# Fitting an antibody to a charged surface on a cysteine methyltransferase

Arginines, acidic residues and aliphatic side chains lie close together at this site on a cysteine methyltransferase from a Rhodospirillaceae bacterium. The chemical problem was to pack against that mixed surface while replacing the water around its charges with suitable partners. All structures and binding outcomes here were estimated by computation, and none was measured.

Target sequence: MAASEATAEKTPSRALEARIHQVTRQIPVGQVATYGQIALVAGSNTARRVGRAMAMLPMGSDVPWHRVINSQGKIAIRRDGGPNPEQTRRLRDEGVRLDRQGRVDLQAVAWPGPSLQWLEANGYDIEDLILRSQRKGRKGAWVNWKL

Starting antibody Fv: VH: QVQLVQSGAEVKKPGSSVKVSCKASGYTFGRSQIHWVRQAPGQGLEWIGYILTATGRTEYNQKFKDKATITADESTNTAYMELSSLRSEDTAVYYCARAGYALKYWGQGTLVTVSS VL: DIQMTQSPSTLSASVGDRVTITCSASSSEGYIHWYQQKPGKAPKLLIYTDTKLHSGVPARFSGSGSGTEFTLTISSLQPDDFATYYCHQDGFRRETFGQGTKVEVK

This is the structural model for those sequences.
């Protein structure tokens, strides 16, 4: 019960996992999104499930997990405290600048989120997303809808 | 192959303005970070600022914040830098450069001469 | 503001000499890159990310350093290496160049 419940809390459902991957694929080369931003759009209650979905990707996946970073603008950190070298390499190859601590300038490279047109075309409930973004928008909105 | 070609030399009077162009080819312009760097005669390199062409966002060296305006036109693959209220100390060669992990590709430079 | 100070400002050397140029940063937020510039030409990238040799640059060039102290070394100076060298610290809101080191014929 307890171990199962803790594991289930962190692991996204197959349907949620697919939405997380789909949204993540929309991040353009040279831009980044936060785990919370992806969670908002995909309909995850927690950013941790987005992180888990990225960690569960098979080797060689074409999902651009390297473009997903934390709300402080930092990439994944290894156990030794250093920034993830593969994520660093991929971001730098795309022209994204990082400091020695693995921090990017979110103001320079943050993705505003998928277009409303794309969301509608892919079956997302626009009204629900707008309502949910308004609640999170007051606390740290990462989606900037441009009509 | 990546190329950055800048507009030609300019001779200007104090108080006027100049707009230098930097046309890119050989890569997708809309994913570029284009920097501007100046070099006064006999002096070193000095960073002015950059534009992220995908969004139009700019960052400037504080020294040039009120002097330089950096823009880009994605339809023509061209970045621009306008210098206003020119003074004789603005005489320099102005370079554009495309950044990746460093300033890898440079334009040929544009000499701007400000003389009374 | 980040300050980058190169030493020496001018260096006289002969072909075959080992040349060392240092770059001191007031803070160490970004990575250090090194450029070569010849008169009338745009700068050319040599070393990026502190130590990595740019494609096509001869192996006699190397970069080293950590913290706030960085070094460009030319192990055996060649005639093509007489030029001015600049260090550069990148940052996501600031880029700063050192003042340059001119390497000239002794």
């Amino acid at each position: 019960m307890a171990a199962s419940e803790a594991t289930a809390e962190k692991t996204p459902s197959r349907a949620l996992e697919a939405r997380i991957h789909q949204v993540t694929r929309q991040i353009p080369v040279g831009q980044v999104a936060t785990y919370g931003q992806i969670a908002l759009v995909a309909g995850s209650n927690t950013a941790r499930r987005v992180g888990r979905a990225m960690a569960m990707l098979p080797m060689g996946s074409d999902v651009p997990w390297h473009r997903v970073i934390n709300s402080q603008g930092k990439i994944a950190i290894r156990r030794d405290g250093g920034p993830n070298p593969e994520q660093t390499r991929r971001l730098r190859d795309e022209g994204v600048r990082l400091d020695r601590q693995g921090r990017v300038d979110l103001q320079a490279v943050a993705w505003p989120g998928p277009s409303l047109q794309w969301l509608e075309a892919n079956g997302y409930d626009i009204e629900d997303l707008i309502l949910r973004s308004q609640r999170k928008g007051r606390k740290g909105a990462w989606v900037n809808w441009k009509l | 192959q990546v190329q950055l070609v800048q507009s030609g030399a300019e001779v200007k009077k104090p108080g006027s303005s100049v707009k230098v162009s930097c046309k890119a080819s050989g890569y997708t312009f809309g994913r570029s970070q284009i920097h501007w760097v100046r070099q006064a005669p006999g002096q070193g390199l000095e960073w002015i600022g950059y534009i992220l062409t995908a969004t139009g966002r700019t960052e400037y060296n504080q020294k040039f914040k009120d002097k330089a305006t950096i823009t880009a036109d994605e339809s023509t693959n061209t970045a621009y830098m306008e210098l206003s209220s020119l003074r004789s100390e603005d005489t320099a060669v102005y370079y554009c450069a495309r950044a990746g992990y460093a300033l890898k590709y440079w334009g040929q430079g544009t000499l701007v001469t400000v003389s009374s | 503001d980040i300050q980058m100070t190169q030493s020496p400002s001018t260096l006289s050397a002969s072909v075959g000499d080992r040349v060392t140029i240092t770059c001191s940063a007031s803070s160490s937020e970004g990575y250090i890159h090194w450029y070569q510039q010849k008169p009338g030409k745009a700068p050319k990238l040599l070393i990026y990310t502190d130590t990595k040799l740019h494609s096509g640059v001869p192996a006699r060039f190397s970069g080293s350093g950590s913290g706030t102290e960085f070094t460009l070394t030319i192990s055996s100076l060649q005639p093509d290496d007489f030029a001015t060298y600049y260090c550069h610290q990148d940052g996501f809101r600031r880029e700063t160049f050192g003042q340059g080191t001119k390497v000239e014929v002794k």

Numbering runs sequentially along each chain, not by an antibody scheme. Antibody residues are marked heavy or light, and the rest belong to the target.

In the starting model, light D50, R93 and E95 formed salt bridges with target R100, D105 and R97, respectively. Each trial was built on and compared with the best design so far, called the working design.

## Trial 1: heavy R57Y

Heavy R57Y was predicted to improve binding. In CDR-H2, the arginine had packed against target A108, and the tyrosine covered Q107 as well. An aromatic ring plausibly suited this uncharged helical patch better than a flexible cation. Elsewhere, heavy Q33 gained a hydrogen bond to target R97, while heavy Y101 lost its backbone bond to R92. The mutation entered the working design.

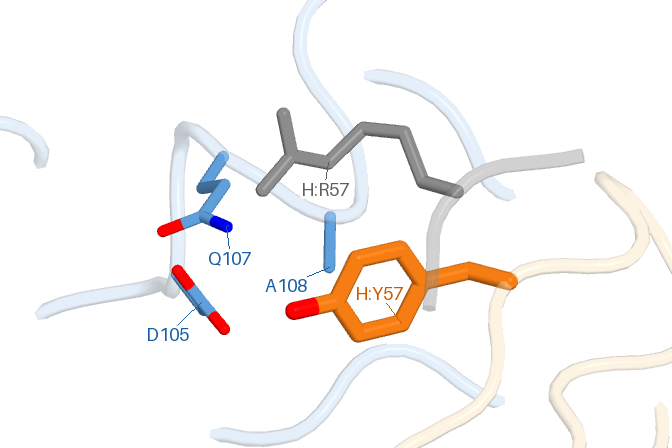
Heavy R57Y beside target D105, Q107 and A108, with the old side chain gray, the new one orange and target residues blue. Throughout, dashed lines are the polar contacts of just the one model drawn; the text follows the consensus of the predictions, so the two can differ.

## Trial 2: heavy Q33E, light S28Y and Y31Q

With heavy Q33E, light S28Y and light Y31Q, computed binding went down sharply. Heavy Q33 had hydrogen-bonded to target R97 and the G95 backbone, light S28 had bonded through its backbone to R100, and light Y31 had lain against R92 and R100. Glutamate cannot donate a hydrogen bond as glutamine does, which may have mattered. However, the variant could not be placed reliably, leaving the cause unknown. It was discarded.

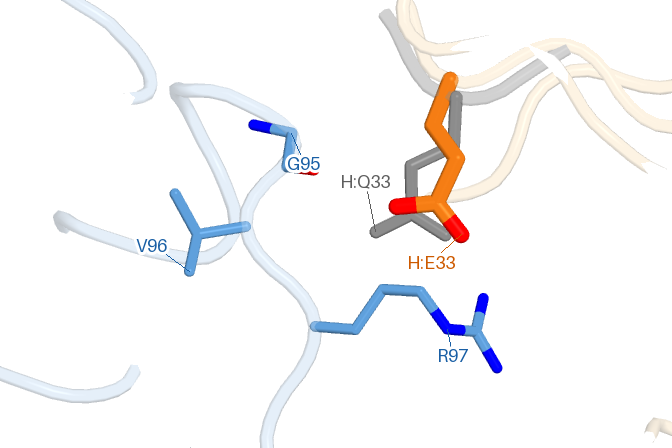
Heavy Q33E, laid onto the earlier design's pose, with target G95, V96 and R97.

## Trial 3: light F92L and E95D

Light F92L and E95D, both in CDR-L3, were predicted to boost binding. The phenylalanine had spread across the target loop from R97 to D105. Leucine retained packing on L98, D99, R103 and V104 and added a hydrogen bond from its backbone to R97. Light D95 preserved the R97 salt bridge with a shorter side chain. The smaller pair may have let the loop settle closer, and both were kept.

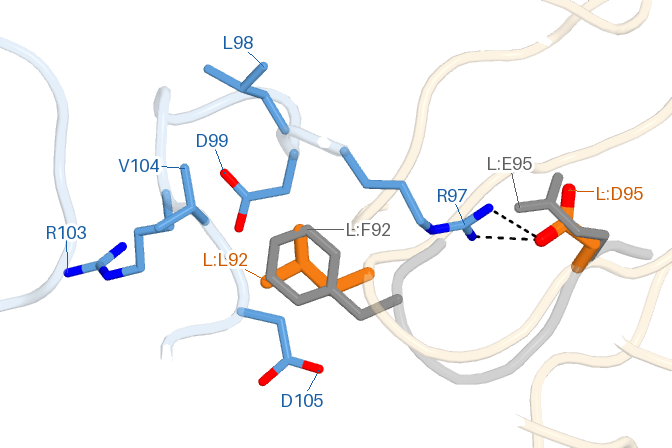
Light F92L and E95D with target R97, L98, D99, R103, V104 and D105.

## Trial 4: heavy L52N and Y101A, light E29S

The combination of heavy L52N, heavy Y101A and light E29S ranked lower. Heavy position 52 only grazed the target with either residue. Heavy A101 exchanged the tyrosine's packing on target R92 for a backbone hydrogen bond, and light S29 kept the main-chain bond to R100. Heavy H35 lost a hydrogen bond to R97 and light L92 lost contact with D99, possibly outweighing a new salt bridge from light D90 to R92. None was retained.

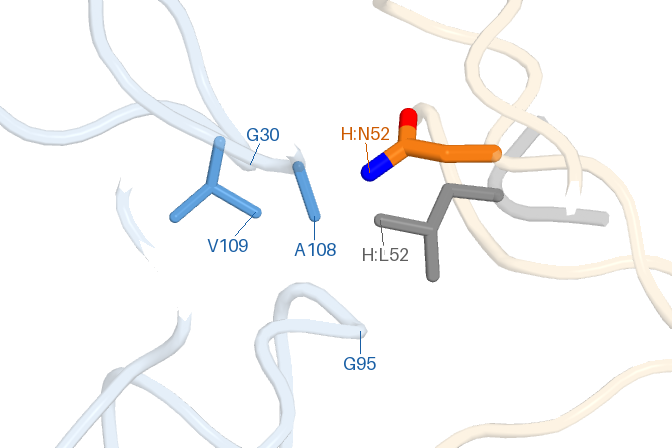
Heavy L52N near target G30, G95, A108 and V109.

## Trial 5: light S28G, G91I and D95S

Light S28G, G91I and D95S scored far below the working design. The backbones at light positions 28 and 91 still bonded to target R100 and R97, respectively. Serine at light 95, however, lost the R97 salt bridge and made no lasting contact. Removing that charge was a plausible cause, even though light D90 picked up R97, but the other mutations could also have altered loop shape. The set was dropped.

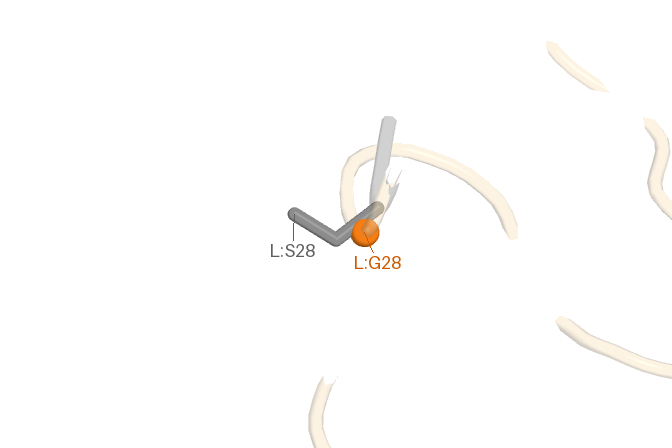
Light S28G, with no target residue close enough to be drawn.

## Trial 6: heavy G100Q

Heavy G100Q left computed binding essentially unchanged. The CDR-H3 glycine had only brushed target R92, whereas glutamine reached D93 with a hydrogen bond. That bond may merely have repaid the cost of shedding water and ordering a long side chain. Glycine stayed.

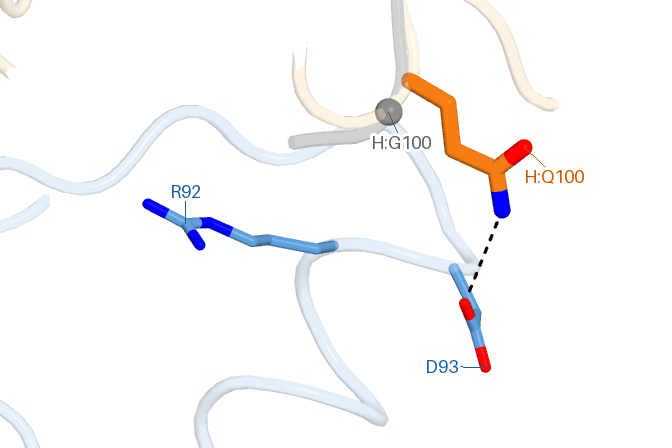
Heavy G100Q with target R92 and D93.

## Trial 7: heavy R31S

Heavy R31S ranked level with the working design. The CDR-H1 arginine had packed on target V29 and E94 while sitting near the like charge of R67. Serine kept the packing, removed that apparent repulsion and bonded to the E94 backbone. These attractive changes brought no predicted gain, and the mutation was not adopted.

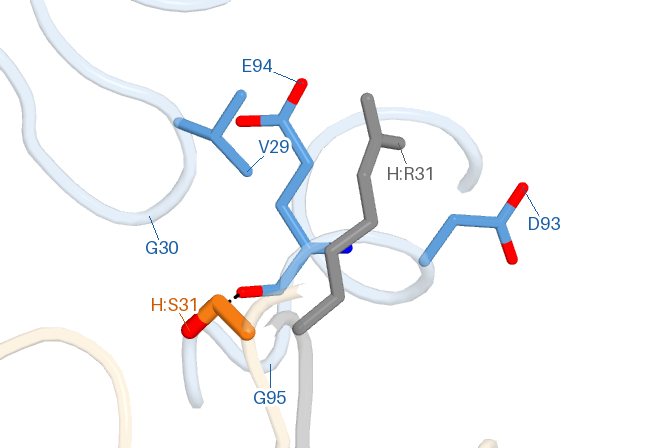
Heavy R31S near target V29, G30, D93, E94 and G95.

## Trial 8: light G30S, R93M and D95E

Light G30S, R93M and D95E were predicted to impair binding severely, and the variant had no dependable pose. Light G30 had bonded through its backbone to target R100, while light R93 had paired with D105 and hydrogen-bonded to Q107. Methionine could replace neither of the arginine's polar interactions, making it a suspect. Glutamate at light 95 had bridged to R97 before, just as aspartate did. No mutation was isolated, and all were rejected.

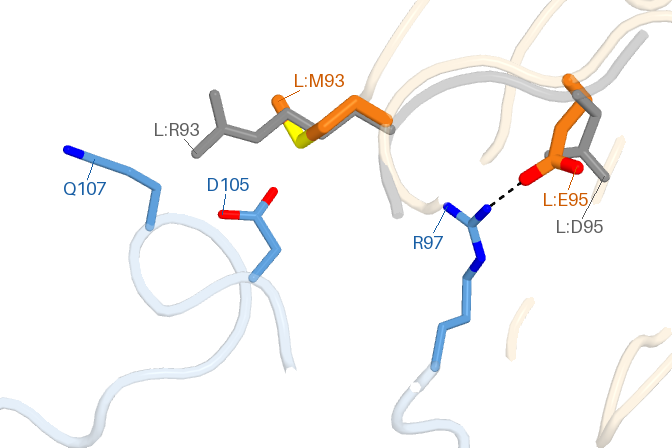
Light R93M and D95E with target R97, D105 and Q107.

## Trial 9: heavy E59N, light S28D and E29K

Together, heavy E59N, light S28D and light E29K scored about the same as the working design. Heavy N59 removed a negative charge near target D105. Light K29 kept the backbone bond to R100 but brought a positive charge near R103, and light D28 lost the serine's backbone bond to R100. Gains and losses may have cancelled, and the working design stood.

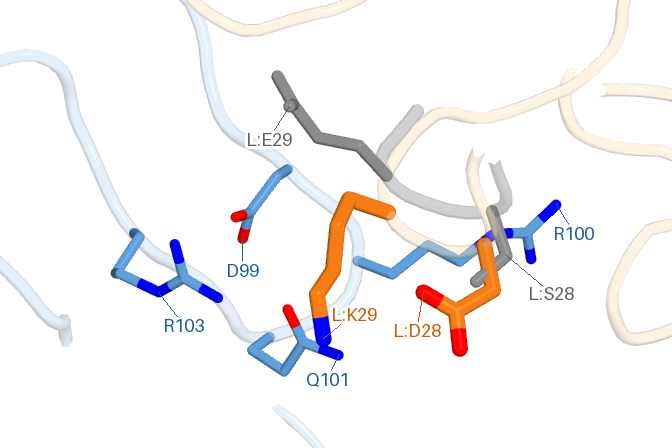
Light E29K and S28D near target D99, R100, Q101 and R103.

## Trial 10: heavy R31F and G100S, light G91S

Heavy R31F, heavy G100S and light G91S barely moved computed binding. Heavy F31 packed on target G30 instead of V29 and E94. Heavy S100 still just skimmed R92, and light S91 kept the backbone bond to R97. New hydrogen bonds to target R92 and D93 perhaps offset those that heavy Q33 and H35 lost with R97. Nothing was carried forward.

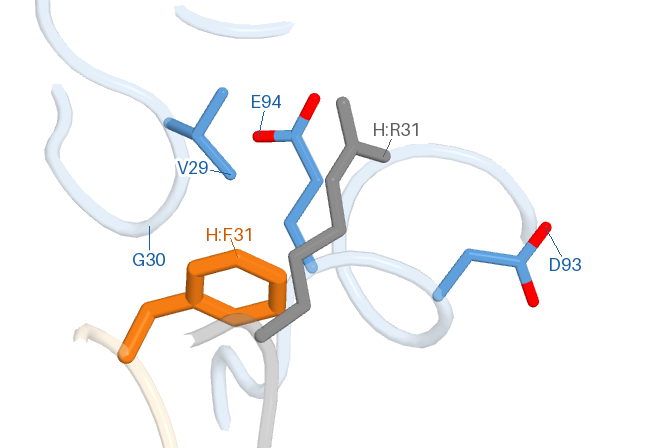
Heavy R31F with target V29, G30, D93 and E94.

## Trial 11: heavy T55N and Y101A, light T49D

With heavy T55N, heavy Y101A and light T49D, computed binding went up. In CDR-L2, light T49 had hardly reached target R92, but aspartate formed a salt bridge with it. Heavy A101 still packed on R92 and may have left more room for that pairing. Heavy N55 traded threonine's packing on target Q31 for a hydrogen bond to the A108 backbone. All three joined the working design, their separate contributions unresolved.

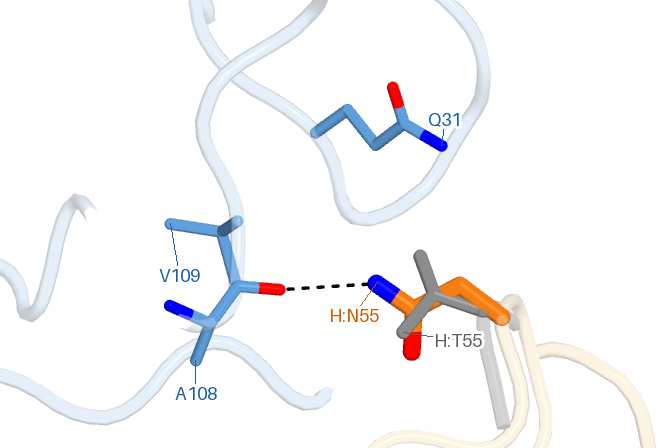
Heavy T55N with target Q31, A108 and V109.

## Trial 12: light E29S

Light E29S made no appreciable difference to predicted binding. Both residues bonded backbone to backbone with target R100, an interaction that needs no particular side chain. Light L92 lost its packing on target L98 without evident cost. Glutamate remained.

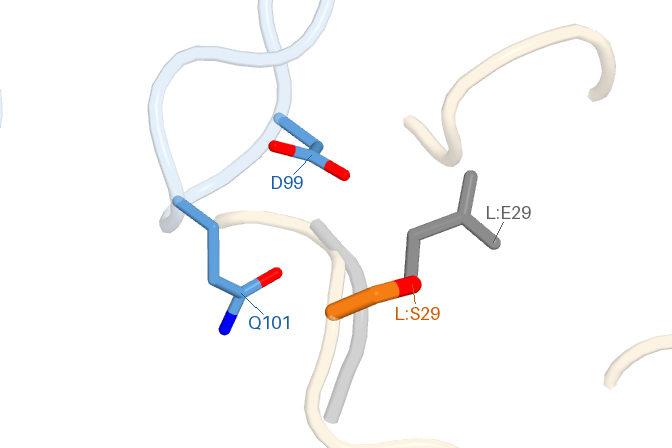
Light E29S near target D99 and Q101.

## Trial 13: heavy A99L and G100Q, light D49T

Heavy A99L, heavy G100Q and light D49T were predicted to diminish binding greatly. Heavy L99 packed on target G95 and R97, which alanine had not steadily touched, and heavy Q100 engaged D93. Meanwhile, heavy Q33 lost its hydrogen bond to R97, and light T49 reduced the R92 salt bridge to a hydrogen bond. Since heavy G100Q alone had been neutral earlier, crowding by leucine or the lost charge seemed likelier causes. The variant was set aside.

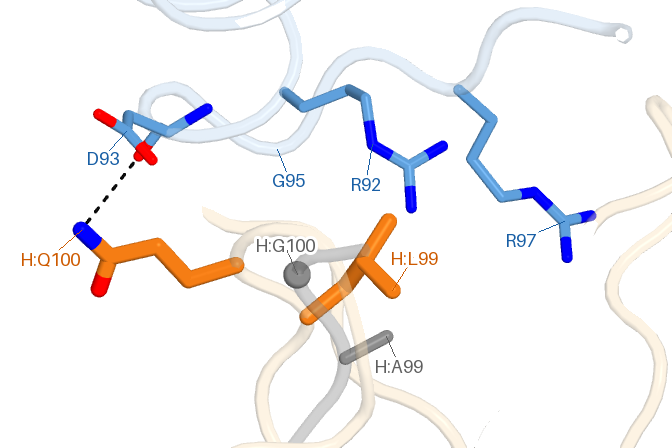
Heavy G100Q and A99L with target R92, D93, G95 and R97.

## Trial 14: light L92F

The reversion light L92F ranked alongside the working design. Phenylalanine kept the backbone bond to target R97 and the packing on R103 and V104, exchanging L98 and D99 for D105. Either hydrophobic residue apparently served, hinting that the gain in trial 3 owed more to light E95D or to the pairing. Leucine was retained.

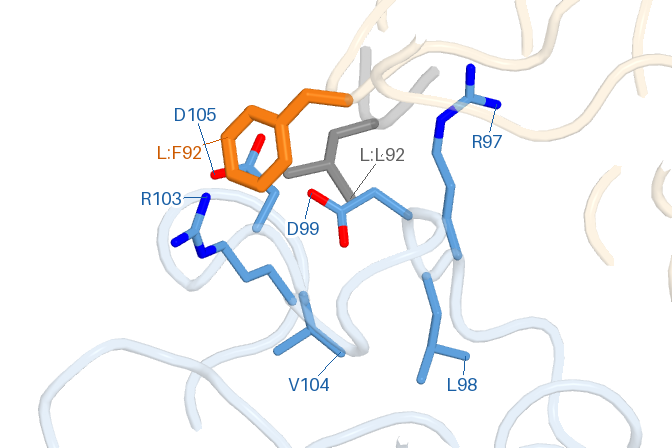
Light L92F with target R97, L98, D99, R103, V104 and D105.

## Trial 15: light E29V

Light E29V neither raised nor lowered computed binding noticeably. Valine still reached target R100 through its own backbone, again suggesting that the side chain mattered little. Light S28 and L92 lost backbone bonds, while salt bridges appeared from heavy R31 to target E94 and from light D90 to R97. The mutation was not kept.

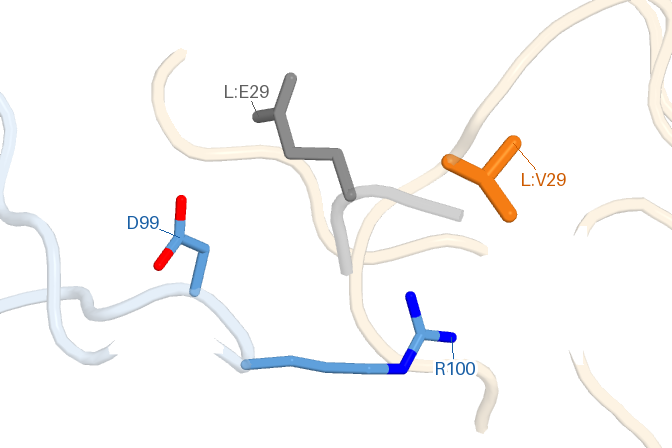
Light E29V beside target D99 and R100.

## The resulting design

The best design came from trial 11 and carried heavy T55N, R57Y and Y101A with light T49D, F92L and E95D. It ranked far above the starting antibody, with a confidently modelled interface.

Final antibody Fv: VH: QVQLVQSGAEVKKPGSSVKVSCKASGYTFGRSQIHWVRQAPGQGLEWIGYILTANGYTEYNQKFKDKATITADESTNTAYMELSSLRSEDTAVYYCARAGAALKYWGQGTLVTVSS VL: DIQMTQSPSTLSASVGDRVTITCSASSSEGYIHWYQQKPGKAPKLLIYDDTKLHSGVPARFSGSGSGTEFTLTISSLQPDDFATYYCHQDGLRRDTFGQGTKVEVK

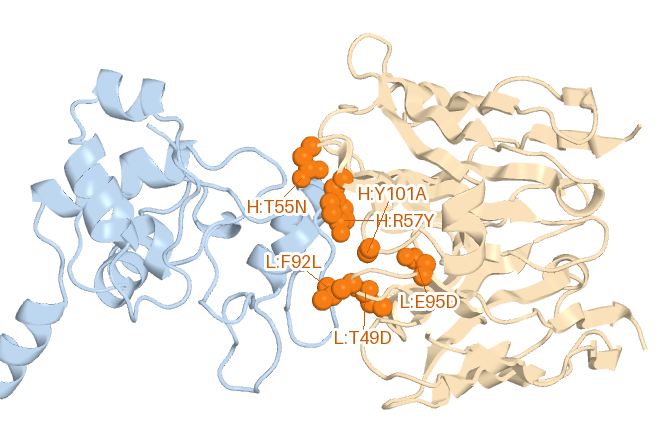
The whole final complex, with the target pale blue, the antibody pale orange and side chains that differ from the start as orange spheres.

## What this target wants from a binder

The predictions favored an acidic partner for each of three target arginines: light D49 for R92, light D95 for R97 and light D50 for R100. Light R93 supplied the opposite charge for D105. Around these pairs, the preferred model used heavy Q33 to hydrogen-bond with target G95 and R97, an aromatic heavy Y57 over Q107 and A108, and leucine or phenylalanine at light 92 against R103 and V104. Heavy N55 and a small heavy A101 were favored in combination with light D49.

Light positions 28 to 30 held target R100 through their backbones, and light 29 tolerated varied side chains. Extra hydrogen bonds from heavy 31 or 100 earned nothing in predicted binding. The predictions argued against removing the charges at light 49, 93 or 95, adding bulk at heavy 99, or replacing heavy Q33 and light Y31, although each of these warnings came from mutations tested in groups.